The target is an HNH nuclease domain-containing protein from Bacteroidota.

Target sequence: MIPETHGSYAGLILHPKWKSKRKEIIERDNHRCIICSSKKGLQVHHRQYHFIYATKKFKVPWDYDNSLLITLCSKCHSRGHSKFKVPSLII

Starting nanobody sequence: QLQLVESGGGLVQAGGSMRLSCAASRNIIFYAMGWHRQAPGKQRELVAKILDEFIYYADSVKGRFTISRDNTKNTVYLQMNSLKVEDTAVYYCAAEDAILNRTYWGQGTQVTVSS

A model of the two together, with the target as the first chain:
């Protein structure tokens, strides 16, 4: 979670709107990692983050188009993040 | 609707190399792109898949095959090295659209590895 500043994004992951979005994406992906089809340790991954220049804040985690969210197992998620950072787009 | 066309298949000797290409009719950046194969009498199996920085390989091909994509050419590649007779199959390019719960398939290209 590189784009987090001051921990506020981590608290938003506990927000009911995030829990609802997470459930929506996992159901869309048939409760499986879209990369390896594992059902274990599923997480919802942001393919990019949007930084709002005017407010100097990232968008809340649930305010993204569904095409920018994917379900990954913990193994696939960890492998990707060990080599690359999620891109950020300034809006 | 997305169309996929595979090319690059053919006959190759064991130990050899071959590169498959999959040309897409539209921008592929949002799809999980993959290669599957089906050997005679077997079910189609996932060989490799790529989305963003996330890559998967089947254990049987890890270290020998490399999937890559060129988004400017809407093309996905499968570089196959150290080929074995067991790699003989029809290879299919696939594009997965999780939002529509739909997979688009190419017509396939035959890869035959002779001993």
């Amino acid at each position: 979670m590189i784009p987090e500043t001051h921990g506020s994004y981590a608290g938003l992951i506990l927000h009911p709107k995030w829990k609802s979005k997470r459930k929506e994406i996992i159901e869309r992906d048939n409760h499986r990692c879209i990369i390896c089809s594992s059902k274990k340790g599923l997480q919802v991954h942001h393919r990019q983050y949007h930084f709002i220049y005017a407010t100097k804040k990232f968008k809340v985690p649930w305010d993204y188009d569904n095409s920018l969210l994917i379900t990954l197992c913990s193994k696939c998620h960890s492998r990707g993040h060990s080599k690359f950072k999620v891109p950020s787009l300034i809006i | 609707q997305l169309q996929l066309v595979e090319s690059g298949g053919g006959l190759v000797q064991a130990g050899g190399s071959m590169r498959l290409s999959c040309a897409a009719s539209r921008n592929i950046i949002f799809y999980a792109m993959g290669w599957h194969r089906q050997a005679p009498g077997k079910q189609r199996e996932l060989v490799a898949k790529i989305l963003d920085e996330f890559i998967y390989y089947a254990d049987s091909v890890k270290g020998r095959f490399t999937i890559s994509r060129d988004n400017t050419k809407n093309t996905v590649y499968l570089q196959m090295n150290s080929l074995k007779v067991e790699d003989t199959a029809v290879y299919y390019c696939a594009a997965e659209d999780a939002i529509l719960n739909r997979t688009y398939w190419g017509q396939g290209t035959q890869v035959t590895v002779s001993s």

All structures and changes in binding described here are predicted, not measured.

The first candidate is p.Asp52Ile/p.Phe54Gly, in the binder's CDR2 (numbered sequentially along the chain). Asp52 forms a salt bridge with target Arg47, while Phe54 lies in a largely hydrophobic patch of target Ile35, His45, Ile70, Leu72, Cys76 and Gly80. Compared with the starting design, our initial parent sequence, the candidate shows a predicted loss of affinity. No reliable pose emerges, plausibly because both charge and ring are gone.

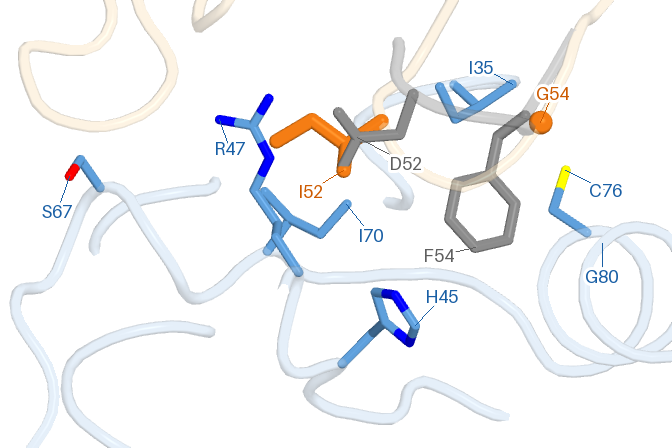
Substitutions p.Asp52Ile/p.Phe54Gly overlaid on the parent pose near target Ile35, Arg47 and Ile70, with old side chains gray, new ones orange and target residues blue. Only one of the repeated predictions is pictured each time, with dashes for its possible hydrogen bonds; the text counts only contacts that most of the models share.

In p.Asp52Arg/p.Tyr56Leu, the same aspartate changes along with a tyrosine resting on target Ile35 and Cys36. Predicted recognition is poorer. The binder cannot be placed with confidence, though an arginine facing target Arg47 would presumably be repelled.

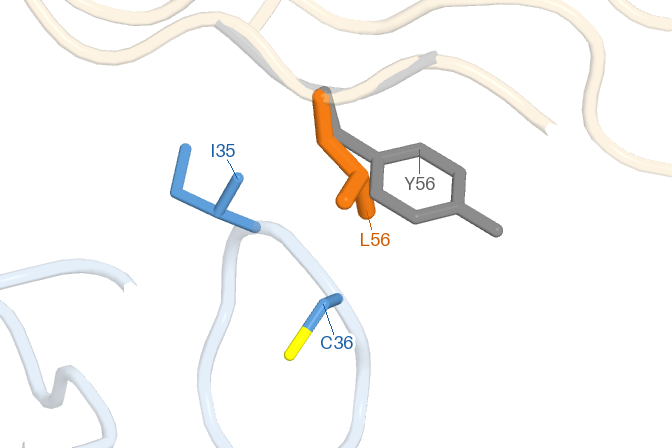
Substitution p.Tyr56Leu overlaid on the parent pose beside target Ile35 and Cys36.

Candidate p.Leu51Phe/p.Phe54Met alters the ring in the hydrophobic patch and a leucine touching target Ile34, Arg47 and Ile70. Computed affinity declines. The pose is uncertain; crowding at 51 or losing the flat ring at 54 could be responsible.

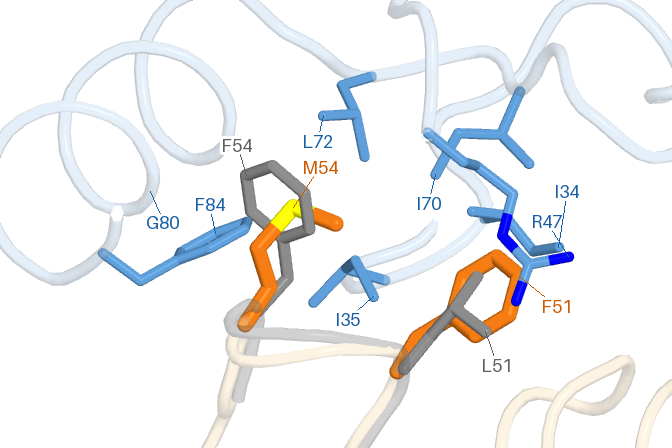
Substitutions p.Leu51Phe/p.Phe54Met among target Ile34, Ile35, Arg47 and Ile70.

In CDR3, p.Ala98Leu/p.Ile99Arg replaces an alanine against target Arg28 and an isoleucine against target Asn66 and Ser67. This is predicted to be a far better binder, and becomes the parent sequence. Leu98 reaches target Arg47 and Ile70, and Arg99 lies against Ser67. The added nonpolar packing may outweigh two contacts lost at target Arg47: binder Phe30's backbone hydrogen bond and Leu51's packing.

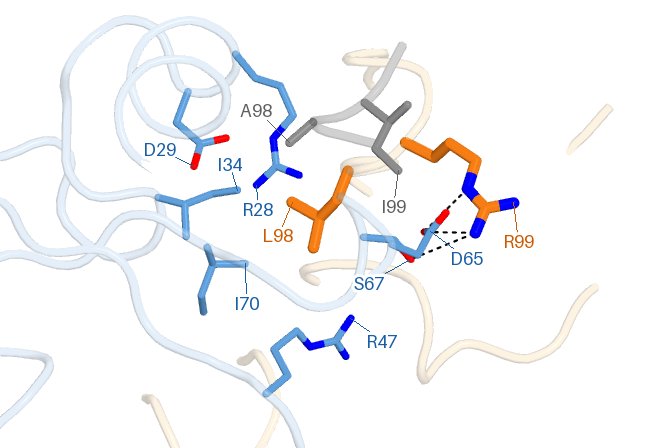
Substitutions p.Ala98Leu/p.Ile99Arg near target Arg28, Arg47, Ser67 and Ile70.

Candidate p.Phe54Glu/p.Leu98Glu exchanges two side chains that both touch target Ile70. The calculation suggests far poorer binding. There is no dependable pose, but burying carboxylates against nonpolar surface is probably costly.

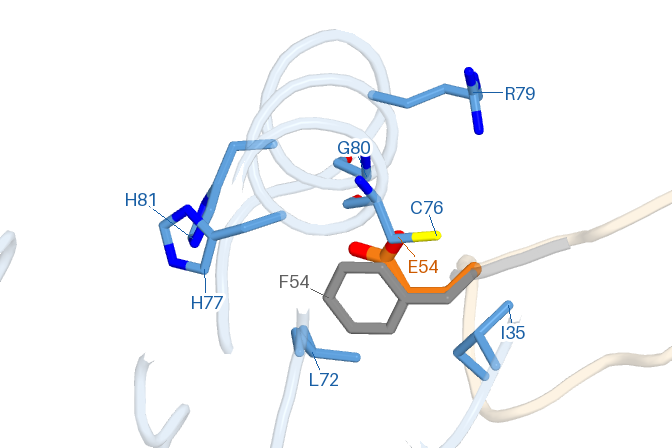
Substitution p.Phe54Glu overlaid on the parent pose near target Ile35, Leu72 and Cys76.

In p.Phe30Asn/p.Glu53Gly, the outgoing CDR1 phenylalanine grazes target Arg47, and the glutamate rests on target Gly80 and Phe84. According to the prediction, the binder holds the target better, and both substitutions are kept. Asn30 hydrogen-bonds to target Arg47 and contacts Ser67; Gly53 hardly reaches target Phe84, which now meets binder Phe54. Either the new hydrogen bond or removing a charge beside the hydrophobic patch could account for the gain.

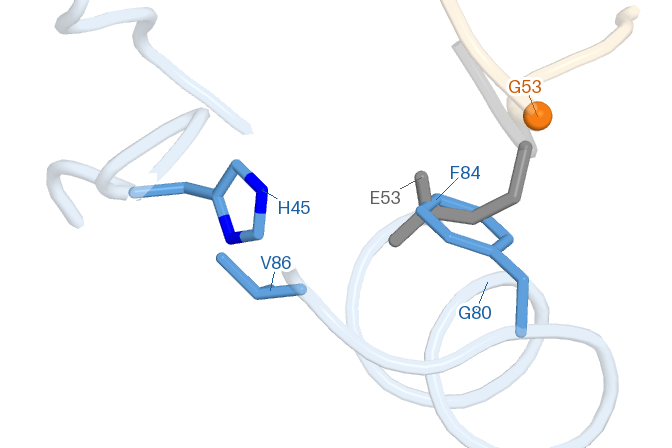
Substitution p.Glu53Gly beside target Gly80 and Phe84.

Candidate p.Leu100Asn/p.Asn101Gly changes a CDR3 leucine that skims target Arg28 and an asparagine hydrogen-bonded to the target's Asn30. It shows a predicted gain in affinity and becomes the parent sequence. Both new residues only brush Arg28, so their own contacts do not explain this. The loop may settle differently: binder Lys49 and Glu96 now meet target Ile34, although Glu96 also nears the like-charged target Asp29, and binder Arg99 loses its packing against Ser67.

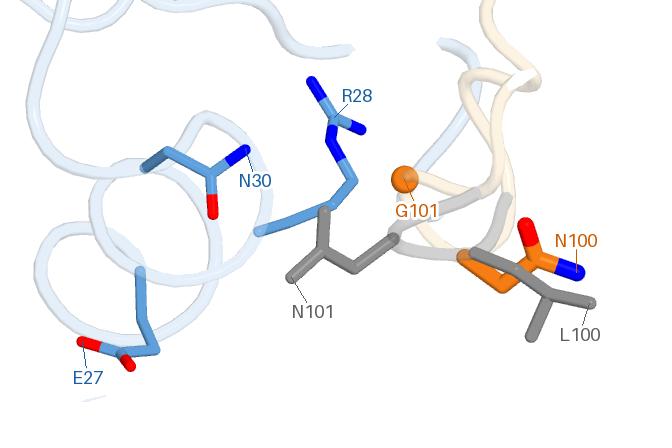
Substitutions p.Leu100Asn/p.Asn101Gly near target Glu27, Arg28 and Asn30.

With p.Phe54Tyr/p.Asn100Leu, the ring in the hydrophobic patch acquires a hydroxyl, and the residue brushing target Arg28 reverts to leucine. Predicted recognition is about the same, and the parent sequence stays. Tyr54 keeps most of the patch, though not His45 or Cys76, and Leu100 remains peripheral. Another aromatic ring therefore seems acceptable at 54.

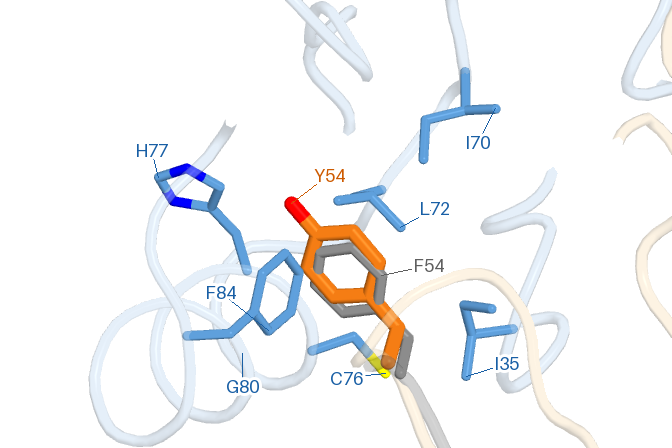
Substitution p.Phe54Tyr among target Ile35, Ile70, Leu72 and Phe84.

Candidate p.Gly53Arg/p.Leu98Ile replaces the glycine near target Phe84 and a leucine now nestled among target Arg28, Arg47, Ser67 and Ile70. Computed affinity falls below that of the parent sequence. Arg53 contacts Phe84, while Ile98 keeps a backbone hydrogen bond to Arg28 but trades packing against Arg28 and Ile70 for Ile34. Binder Phe54 loses target Phe84, and binder Asn30 loses Ser67. The branched isoleucine may fit less well, or the arginine may disturb its neighbor.

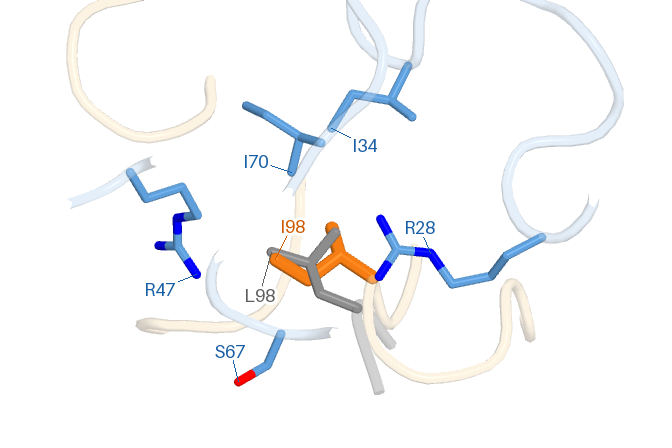
Substitution p.Leu98Ile among target Arg28, Ile34, Arg47 and Ile70.

In p.Leu51Tyr/p.Phe54Val, both original residues contact target Ile70, with Phe54 covering the wider patch. The prediction is for a far poorer binder. Without a trustworthy pose, we can only infer that valine is too short, tyrosine too bulky, or both.

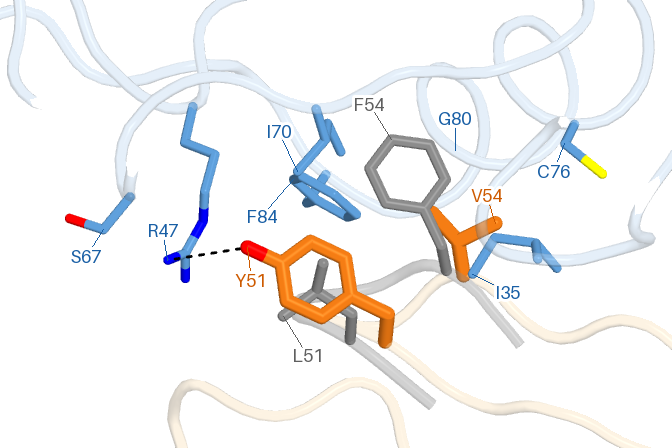
Substitutions p.Leu51Tyr/p.Phe54Val near target Ile35, Arg47 and Ile70.

Candidate p.Phe54Leu/p.Leu98Ser changes that same ring and the leucine lying against target Arg28, Arg47, Ser67 and Ile70. Modelling suggests poorer binding. Leu54 retains only target Ile35, Leu72 and Phe84. Ser98 keeps the backbone hydrogen bond to Arg28 and adds one to Ser67's backbone, but loses the packing. The smaller side chains probably bury too little surface, despite binder Leu51 and Arg99 regaining contacts.

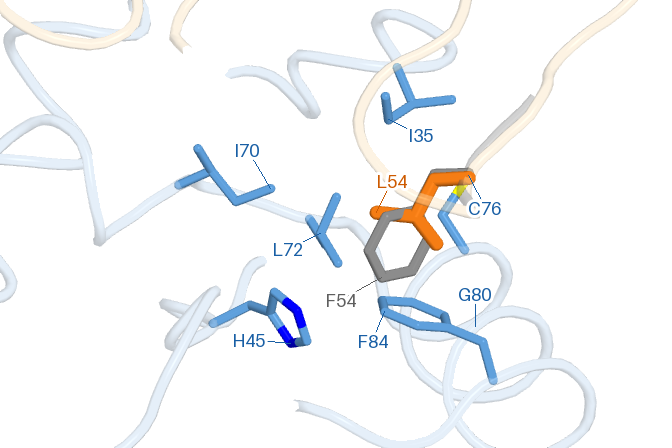
Substitution p.Phe54Leu among target Ile35, Leu72 and Phe84.

In p.Asp52Ala/p.Ile55Val, the aspartate paired with target Arg47 changes alongside an isoleucine that scarcely reaches target Ile35 and Arg79. The binder is predicted to be far worse at holding the target. Ala52 touches target Phe84, Val55 stays marginal, and binder Lys49 and Phe54 shed some packing. The missing salt bridge is the likeliest cause.

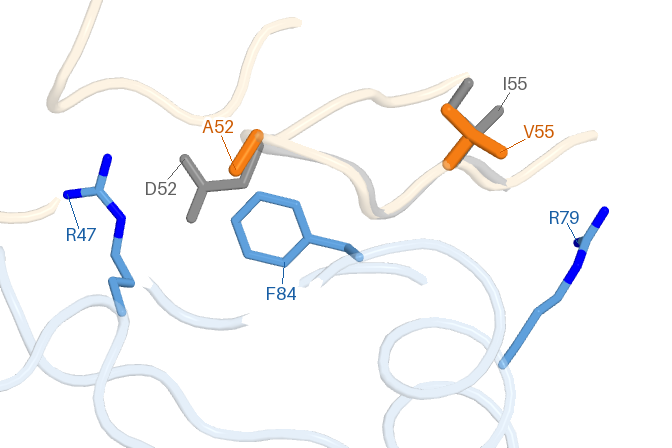
Substitutions p.Asp52Ala/p.Ile55Val near target Arg47, Arg79 and Phe84.

Candidate p.Leu51Ile/p.Asp52Asn swaps the leucine on target Ile70 for its isomer and the salt-bridging aspartate for its amide. Relative to the parent sequence, it shows a large predicted loss of affinity. Ile51 shifts to target Ile35 and Arg47, and binder Phe54 loses His45. Asn52 hydrogen-bonds to Arg47, which suggests that a neutral partner cannot replace the charge, although Ile51 may contribute.

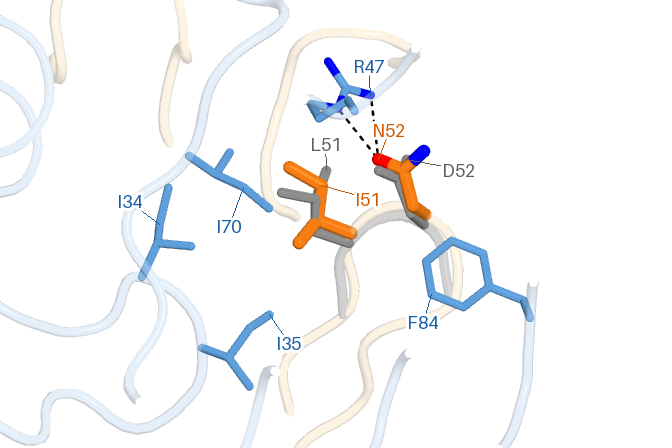
Substitutions p.Leu51Ile/p.Asp52Asn near target Ile35, Arg47 and Ile70.

With p.Tyr56Met/p.Leu98Ser, the tyrosine on target Ile35 and Cys36 changes together with the CDR3 leucine against target Arg47 and Ile70. Predicted recognition is far poorer. Met56 keeps the tyrosine's partners, while Ser98 again exchanges packing for a hydrogen bond. Both serine candidates lose ground, pointing to a need for nonpolar bulk at 98, though methionine may also be a poor stand-in for the ring.

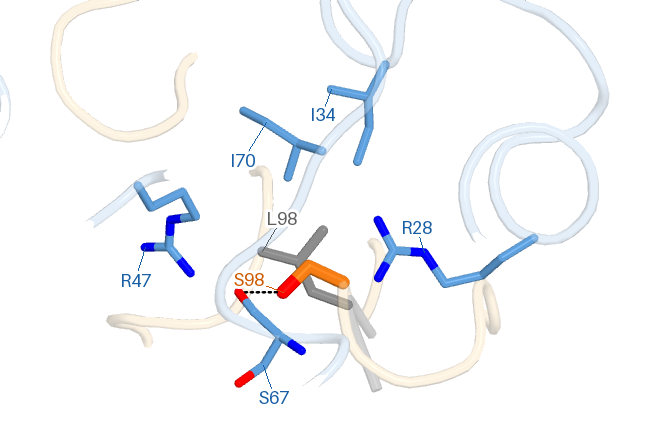
Substitution p.Leu98Ser among target Arg28, Arg47, Ser67 and Ile70.

Candidate p.Ile29Asn/p.Leu51Gly replaces a CDR1 residue whose backbone hydrogen-bonds to target Arg47, and the leucine on target Ile70. Computed affinity drops sharply. The pose is unresolved; glycine may leave a cavity and loosen CDR2, or asparagine may reshape CDR1.

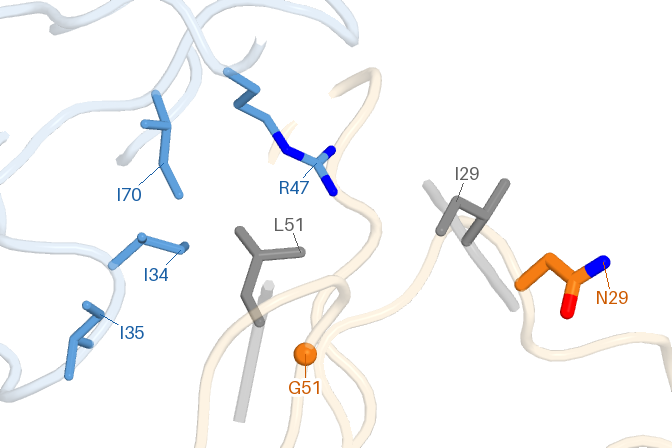
Substitutions p.Ile29Asn/p.Leu51Gly near target Ile34, Arg47 and Ile70.

In p.Gly53Trp/p.Arg99His, the outgoing residues make only glancing contacts, glycine with target Phe84 and arginine with target Arg28, Asn66 and Ser67. The candidate is predicted to be on par with the parent sequence and is not kept. Trp53 hydrogen-bonds to the backbone of target Gly80 and spreads over Phe84, Val86 and Pro87, while His99 meets Ser67. Binder Phe54, however, loses target Ile70 and Phe84, perhaps cancelling any benefit.

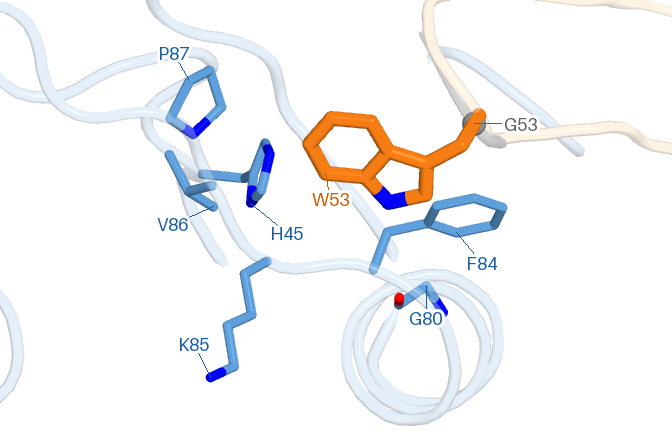
Substitution p.Gly53Trp beside target Gly80, Phe84, Val86 and Pro87.

The best design overall carries p.Phe30Asn/p.Glu53Gly/p.Ala98Leu/p.Ile99Arg/p.Leu100Asn/p.Asn101Gly. It is predicted to bind far better than the start, with a confidently modelled interface.

Final sequence: QLQLVESGGGLVQAGGSMRLSCAASRNIINYAMGWHRQAPGKQRELVAKILDGFIYYADSVKGRFTISRDNTKNTVYLQMNSLKVEDTAVYYCAAEDLRNGRTYWGQGTQVTVSS

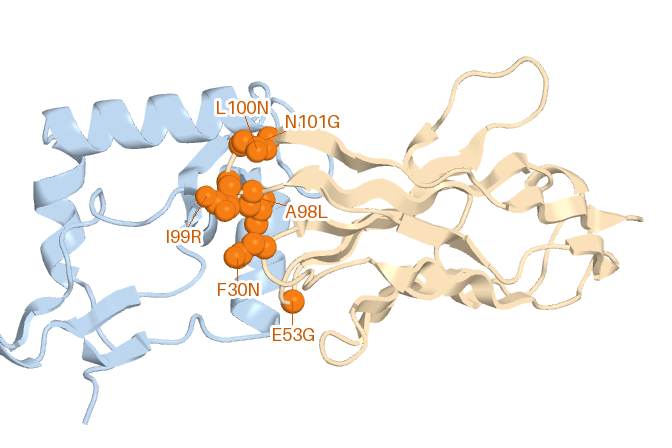
The final complex, with the target pale blue, the binder pale orange and side chains differing from the start as orange spheres.

Against this target, the predictions favor a binder that combines nonpolar packing with polar partners for target Arg47. They favor an aromatic ring at binder position 54, a negative charge at 52, and leucine at 51 and 98 against target Ile70. In support, binder Asn30 and the Ile29 backbone hydrogen-bond to Arg47, Lys49 and Tyr56 cover target Ile34 to Cys36, and Glu96 pairs with target Arg32. Binder positions 53, 99 and 100 appear more permissive, and glycine at 101 accompanies a gain. Because the substitutions come in pairs, each single-position preference is an inference. The predictions argue against neutralizing or reversing the charge at 52, giving up the ring at 54, making 98 small or polar, and changing the size or shape of Leu51.